Minibinder variants against a mimivirus KilA-N domain

The target was the KilA-N domain of putative KilA-N domain-containing protein L4 from Acanthamoeba polyphaga mimivirus.

Target sequence: EFARGKFGDFNVIIMKDNGFINATKLCKNAGSDFYHWKETKKAKELINELISSPGIKGDEVISTITGGKLTEIRGTYAHPKLIIQIAAWCSAEYALKVSDIVIEY

Starting binder: MSKELINAIKDIANSPEFQDFLKNASPEELQSELDKMLGKGESIVKNPLFMGIAFFISYLLFMYEISGGKNPEIKKIIEDVKRKLRERLSQ

Folding the sequences together gives this model.
């Protein structure tokens, strides 16, 4: 079951059962690509640390939803412990866009 | 809400990134992020880490709300965050 929220300017989709956030939609709304973040050295280190944590079961730190009729909930959902880093990365891309606009005016 | 999720939220609130934010954020940046989180205005914060922290605070408040406002461990985390932010804003 999914919940929708609005965190400032970001429309977020969250799995109620586990608190996972739709990271692909979050990054897309910010003009960023979640998979570019996922390929960074820092992201890989964070994910590996989480998978190794005693409270985390197996590889349940990233979960992908590809099917179903509701296309709006499709995407890759990320464990809550990744939230700060993903949001910060998306914010950095947003800040660069604002800077470009200011430069042109 | 599950104990695993509550523990994850607690771990984030105790993380170096979050604690460094609480120690080092300027009063102006803190006020801007709080206003955005409370829906009172636009944020002018350009610092990616501040945006990540503000996002987590929004997430924390949201998860408490959808739990029916009855989870005492999440409430304690929220009250601790609010107290620390209030101290920083009074400087």
């Amino acid at each position: 079951e999914f919940a929708r929220g609005k965190f400032g300017d970001f429309n977020v989709i969250i799995m109620k059962d586990n608190g996972f956030i739709n990271a692909t939609k979050l990054c897309k709304n910010a003009g960023s690509d979640f998979y570019h973040w996922k390929e960074t050295k820092k992201a890989k280190e964070l994910i590996n640390e989480l998978i190794s944590s005693p409270g985390i079961k197996g590889d349940e730190v990233i979960s992908t939803i590809t099917g179903g009729k509701l296309t709006e909930i499709r995407g890759t959902y990320a464990h809550p412990k990744l939230i700060i880093q993903i949001a910060a990365w998306c914010s950095a891309e947003y800040a660069l866009k604002v800077s470009d606009i200011v430069i042109e005016y | 809400m599950s104990k695993e999720l509550i523990n994850a939220i607690k771990d984030i609130a105790n993380s170096p990134e979050f604690q460094d934010f609480l120690k080092n954020a300027s009063p102006e940046e803190l006020q801007s992020e709080l206003d955005k989180m409370l829906g009172k205005g636009e944020s002018i914060v350009k610092n990616p880490l501040f945006m990540g922290i503000a996002f987590f605070i929004s997430y924390l408040l949201f998860m408490y709300e959808i739990s029916g406002g009855k989870n005492p461990e999440i409430k304690k985390i929220i009250e601790d965050v609010k107290r620390k932010l209030r101290e920083r804003l009074s400087q």

All structures and outcomes here were computed predictions, not measurements.

1. D11Q+K36H+K46F+M51I. In the starting template, binder Asp11 formed a salt bridge with target Lys81, Met51 rested against target Ser91, and both lysines only grazed the target. Predicted binding was about the same, so the template stayed. Gln11 hydrogen-bonded to target Lys81, perhaps substituting for the salt bridge, and Ile51 added contact with target Phe10.

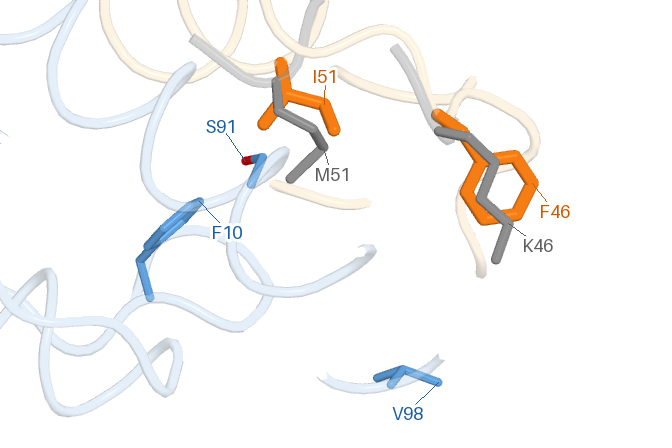
M51I and K46F with target Phe10, Ser91 and Val98, with old side chains in gray, new ones in orange and target residues in blue. Dashes in these pictures mark polar contacts in a single prediction; the description keeps to bonds found in a majority of the models.

2. D11G changed only the aspartate paired with target Lys81. This variant was expected to be a far weaker binder and was dropped. It could not be placed reliably on the target. Glycine offers the lysine no side-chain partner and may also have loosened the binder's first helix.

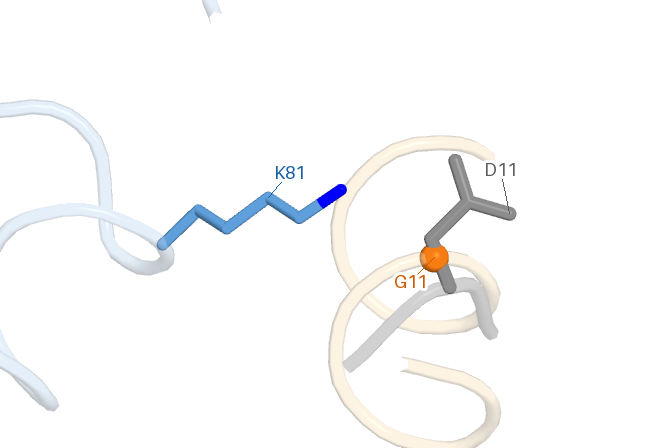
D11G with target Lys81.

3. A8S replaced an alanine that also lay against target Lys81. The mutation was expected to help, and this variant became the template. Ser8 kept the same contact and gained none, so the contacts did not explain the improvement, though a small hydroxyl plausibly suits this polar spot.

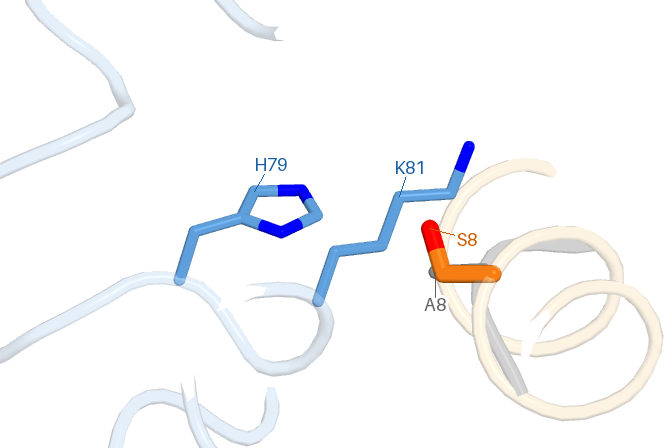
A8S with target His79 and Lys81.

4. E4L+G52D+I53L+Y59F. Binder Glu4 grazed target Gly55 and Ile56, while Gly52 brushed target Ile84, Ala87 and Ala88. Ile53 met target Ile84, and Tyr59 lay among target Phe7, Ile14, Pro80 and Ile83, hydrogen-bonding to the target's Gly19 backbone. The variant was predicted to bind far more weakly and was discarded. No dependable pose emerged. A charge beside nonpolar residues and the missing tyrosine hydroxyl were both suspects, but neither was tested alone.

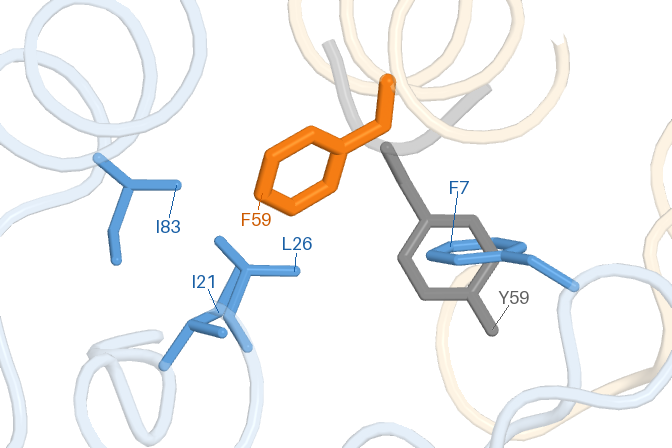
Y59F with target Phe7, Ile21, Leu26 and Ile83, the old binder overlaid on the new pose.

5. S8W+D11W+G52Y+F55Y. This variant changed binder Ser8 and Asp11, both against target Lys81, along with Gly52 and Phe55. The phenylalanine occupied a hydrophobic pocket of target Phe7, Phe10, Val12, Ile21, Leu26, Ile83 and Ala87. The set was expected to hurt greatly and was not kept. Its binding geometry was uncertain, and four enlarged side chains may simply not have fitted.

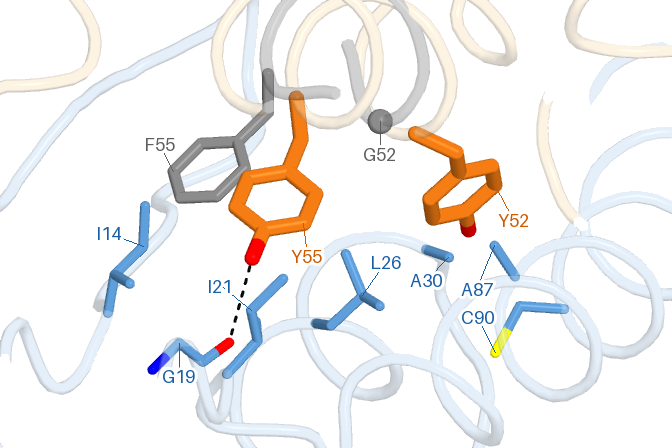
F55Y and G52Y with target Ile14, Gly19, Ile21, Leu26 and Ala87, the old binder overlaid on the new pose.

6. E4Y+F55W replaced the glutamate near target Gly55 and the binder's pocket phenylalanine. Much weaker binding was predicted, leaving the template unchanged. Tyr4 leaned on target Gly55, while Trp55 reached target Tyr105 but lost Ile21 and Ile83. The larger indole probably seated poorly, although Tyr4 could have shared the blame.

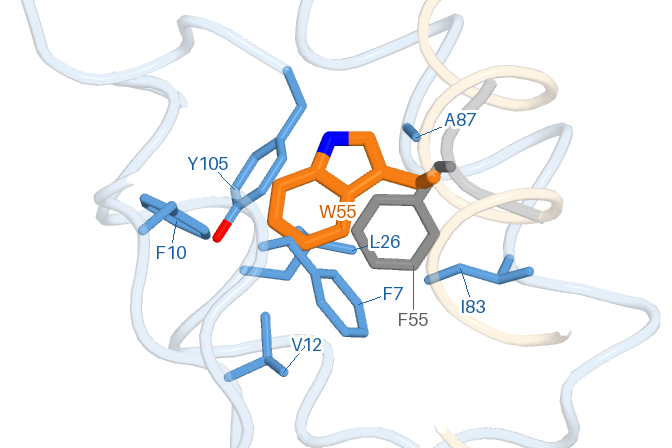
F55W with target Phe7, Phe10, Val12, Leu26, Ile83, Ala87 and Tyr105.

7. I9L+M51Q+R83K+K84R. Of these binder residues, only Met51 had a steady partner, target Ser91. The variant was predicted to bind slightly more tightly and became the template. Gln51 kept that contact, binder Pro48 joined it, and binder Tyr59 reached target Ile21, while a few other contacts disappeared. Glutamine may suit a serine neighbour, but no single mutation could be credited.

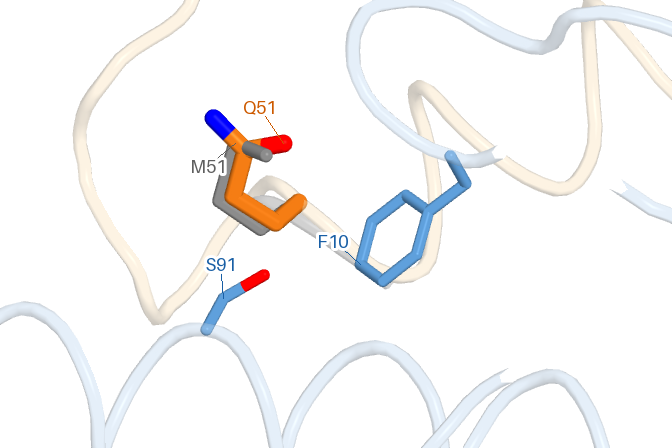
M51Q with target Phe10 and Ser91.

8. G52A added a methyl group where glycine skimmed target Ile84 and Ala88. It was expected to make little difference and was not adopted. Ala52 settled against target Ile84, suggesting room for a methyl without a clear reward.

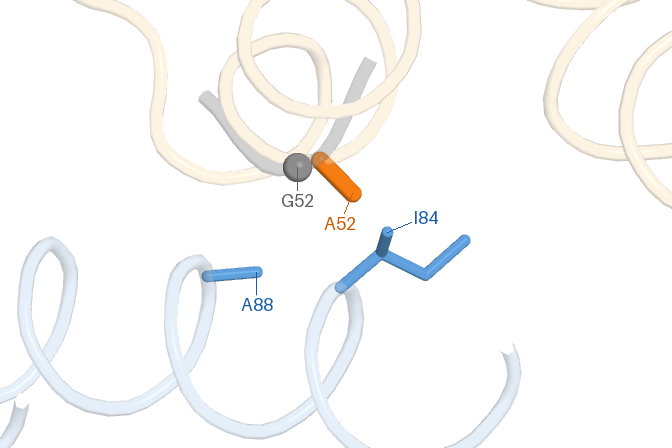
G52A with target Ile84 and Ala88.

9. D35N+E87K replaced two acidic binder residues that had no lasting target contact. Predicted binding hardly moved, and the template stood. Neither new side chain engaged the target, which probably explains why the charge changes were tolerated.

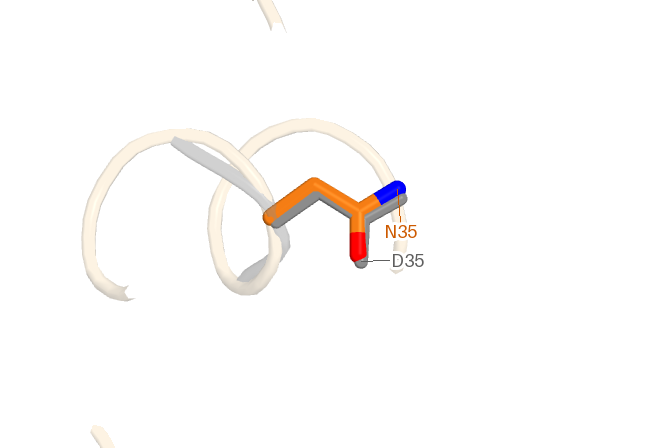
D35N, with no target residue close enough to draw.

10. S8N+Q51N+G52Q+F55W. In the current template, Ser8 touched target Lys81 and also hydrogen-bonded to target His79. Gln51 met target Ser91, Gly52 skimmed target Ile84 and Ala88, and Phe55 filled the pocket. Expected to be a far weaker binder, the variant was rejected. It had no trustworthy pose. Tryptophan at 55 had now accompanied two large losses, though crowding at 52 was also plausible.

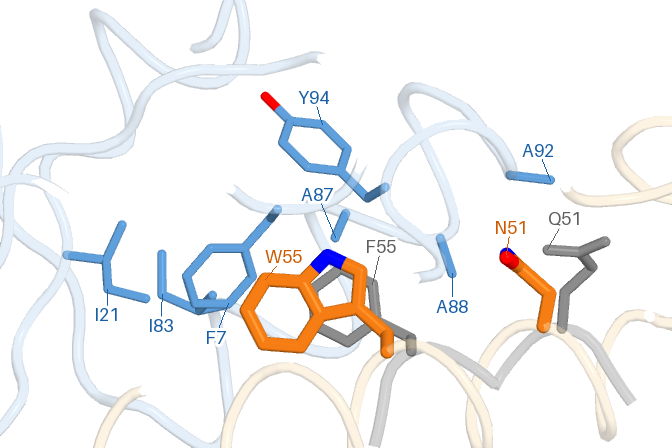
F55W and Q51N with target Phe7, Ile21, Ile83, Ala87 and Ala88, the old binder overlaid on the new pose.

11. Q51H+F62S. Binder Gln51 touched target Ser91, and Phe62 covered target Ala3, Arg4, Gly5, Phe7 and Ile14. The pair was predicted to leave binding roughly unchanged and was not carried forward. Ser62 retained only target Phe7, while His51 gained a hydrogen bond to target Ser91. Either the ring mattered less than its footprint suggested, or gains elsewhere offset its loss.

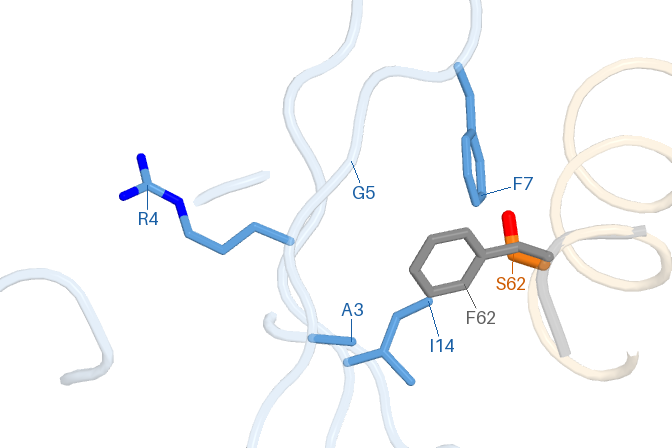
F62S with target Ala3, Arg4, Gly5, Phe7 and Ile14.

12. K10E reversed the charge of a first-helix lysine with no steady target partner. The mutation was expected to hurt badly and was dropped. Glu10 had no partner either, but binder Tyr59 lost target Ile14 and binder Phe62 lost target Gly5. These shifts did not readily explain so large an effect. Altered electrostatics next to binder Asp11 was one possibility.

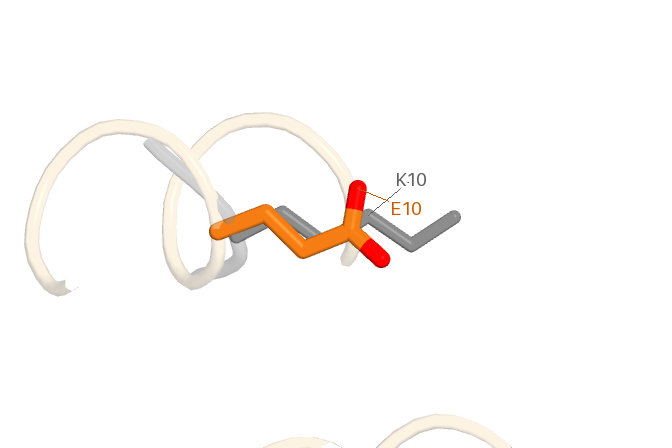
K10E, with no target residue near enough to show.

13. S8A+P27K+Q51M+A54P. Binder Ser8 contacted target His79 and Lys81, Gln51 contacted target Ser91, and the other two made no consistent contact. The variant was expected to bind about as well as the template, which was retained. Ala8 lost the hydrogen bond, Met51 only brushed the target, and binder Phe55 lost target Phe10. Why losing the serine and putting proline in a helix cost so little was unclear.

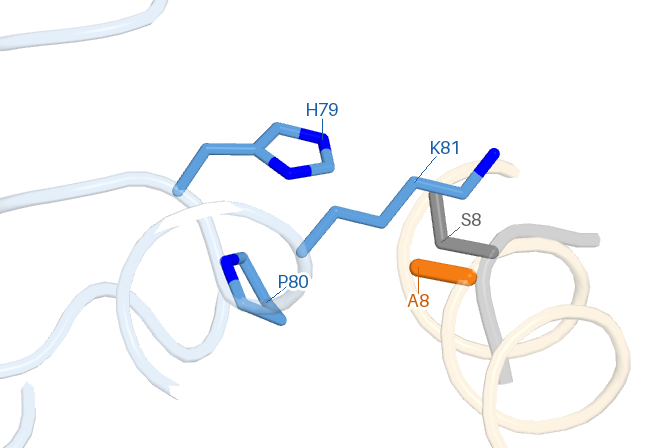
S8A with target His79, Pro80 and Lys81.

14. K36E+L49K+P72S changed three binder residues without persistent target contacts. Slightly tighter binding was predicted, making this the new template. The replacements formed no steady contacts either, so any benefit was presumably indirect, through the binder's fold or surface charge.

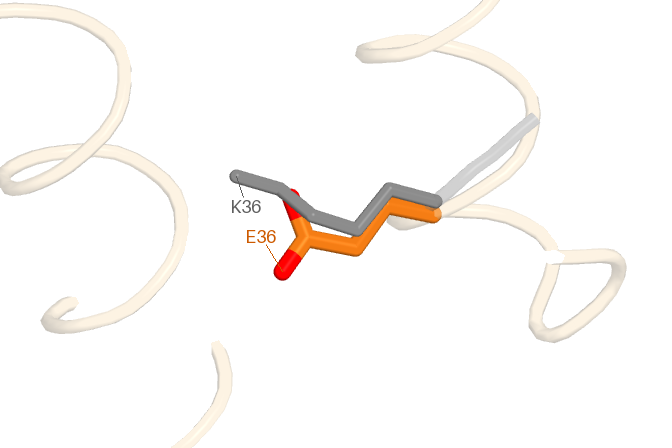
K36E, with no target residue within drawing range.

15. G52A+E65K revisited the glycine near target Ile84 and Ala88, together with a glutamate that had no regular target partner. This variant was expected to be a stronger binder and took over as the template. Ala52 and Phe55 of the binder both pressed against target Ile84, Gln51 reached target Ala88, and binder Glu17 hydrogen-bonded to target Gln85. Lys65 found no partner. Snugger packing may have contributed, but G52A alone had been neutral earlier, so Lys65 or the changed background may also have mattered.

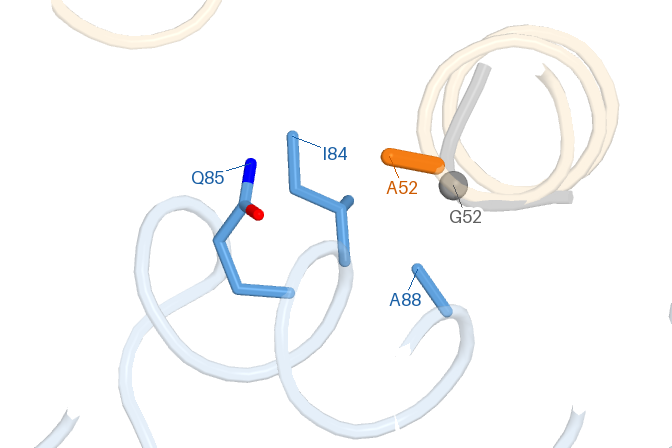
G52A with target Ile84, Gln85 and Ala88.

16. E4Q+L38D+Q51M+A52G. Binder Glu4 now touched target Ile56 and hydrogen-bonded to target His79, while Leu38 had no stable contact. Gln51 met target Ala88 and Ser91, and Ala52 met target Ile84. No appreciable change in binding was predicted, so the template held. Gln4 preserved both interactions, suggesting that the charge was dispensable. Gly52 loosened contact with target Ile84, perhaps offset by Met51 reaching target Phe10.

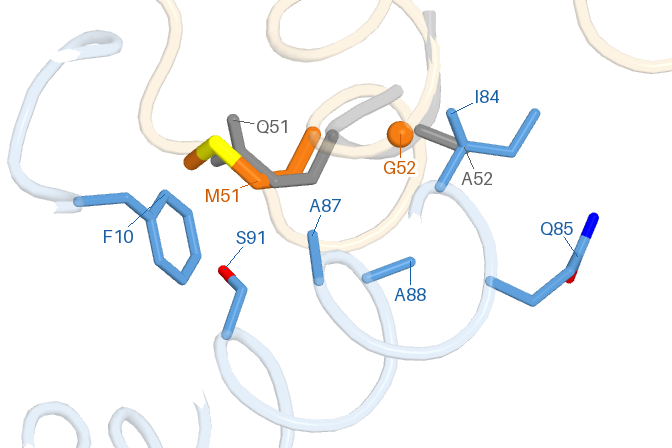
Q51M and A52G with target Phe10, Ile84, Ala88 and Ser91.

17. A52V+I66Y enlarged the alanine against target Ile84 and an isoleucine that grazed target Lys16. The variant was predicted to bind far more weakly and was set aside. Val52 nevertheless added target Ala88, and Tyr66 lay against target Lys16 and hydrogen-bonded to target Asp17. Elsewhere, binder Ser8, Ile12 and Pro48 lost target His79, Lys81 and Ala92, respectively. Extra bulk at either position may have shifted the binder.

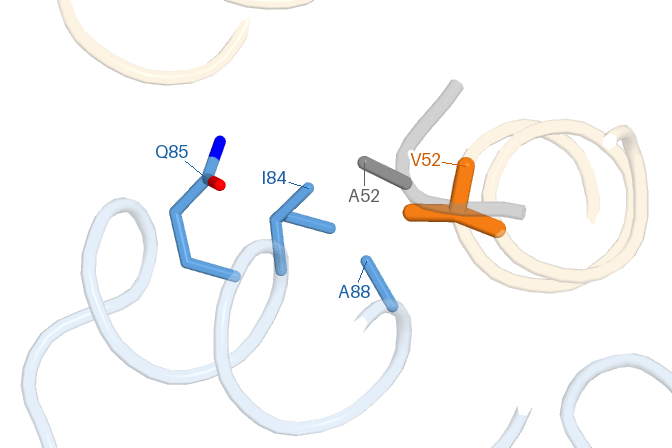
A52V with target Ile84, Gln85 and Ala88.

The best design was variant 15, carrying A8S+I9L+K36E+L49K+M51Q+G52A+E65K+P72S+R83K+K84R. It was predicted to bind far more tightly than the starting binder, with a confidently modelled interface.

Final binder: MSKELINSLKDIANSPEFQDFLKNASPEELQSELDEMLGKGESIVKNPKFQAIAFFISYLLFMYKISGGKNSEIKKIIEDVKKRLRERLSQ

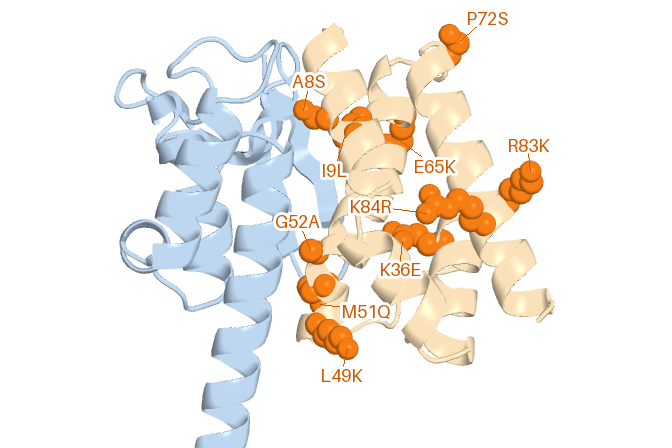
The final complex, with the target pale blue, the binder pale orange and side chains that differ from the start as orange spheres.

For this target, the predictions favored an aromatic core on the binder's fourth helix: Phe55 in the hydrophobic pocket and Tyr59 bonded to the target's Gly19 backbone. Every variant changing either fared much worse, although none changed them alone. Binder position 52, facing target Ile84, did best as alanine or glycine. Near target His79 and Lys81, the predictions favored a small residue at binder position 8, preferably serine, and a polar lysine partner at 11, such as aspartate. Binder position 51 accepted several side chains, and Phe62 was replaceable in one combination. The changes to avoid were glycine at 11, glutamate at 10 and, on evidence from combined mutations only, anything larger than alanine at 52 or phenylalanine at 55.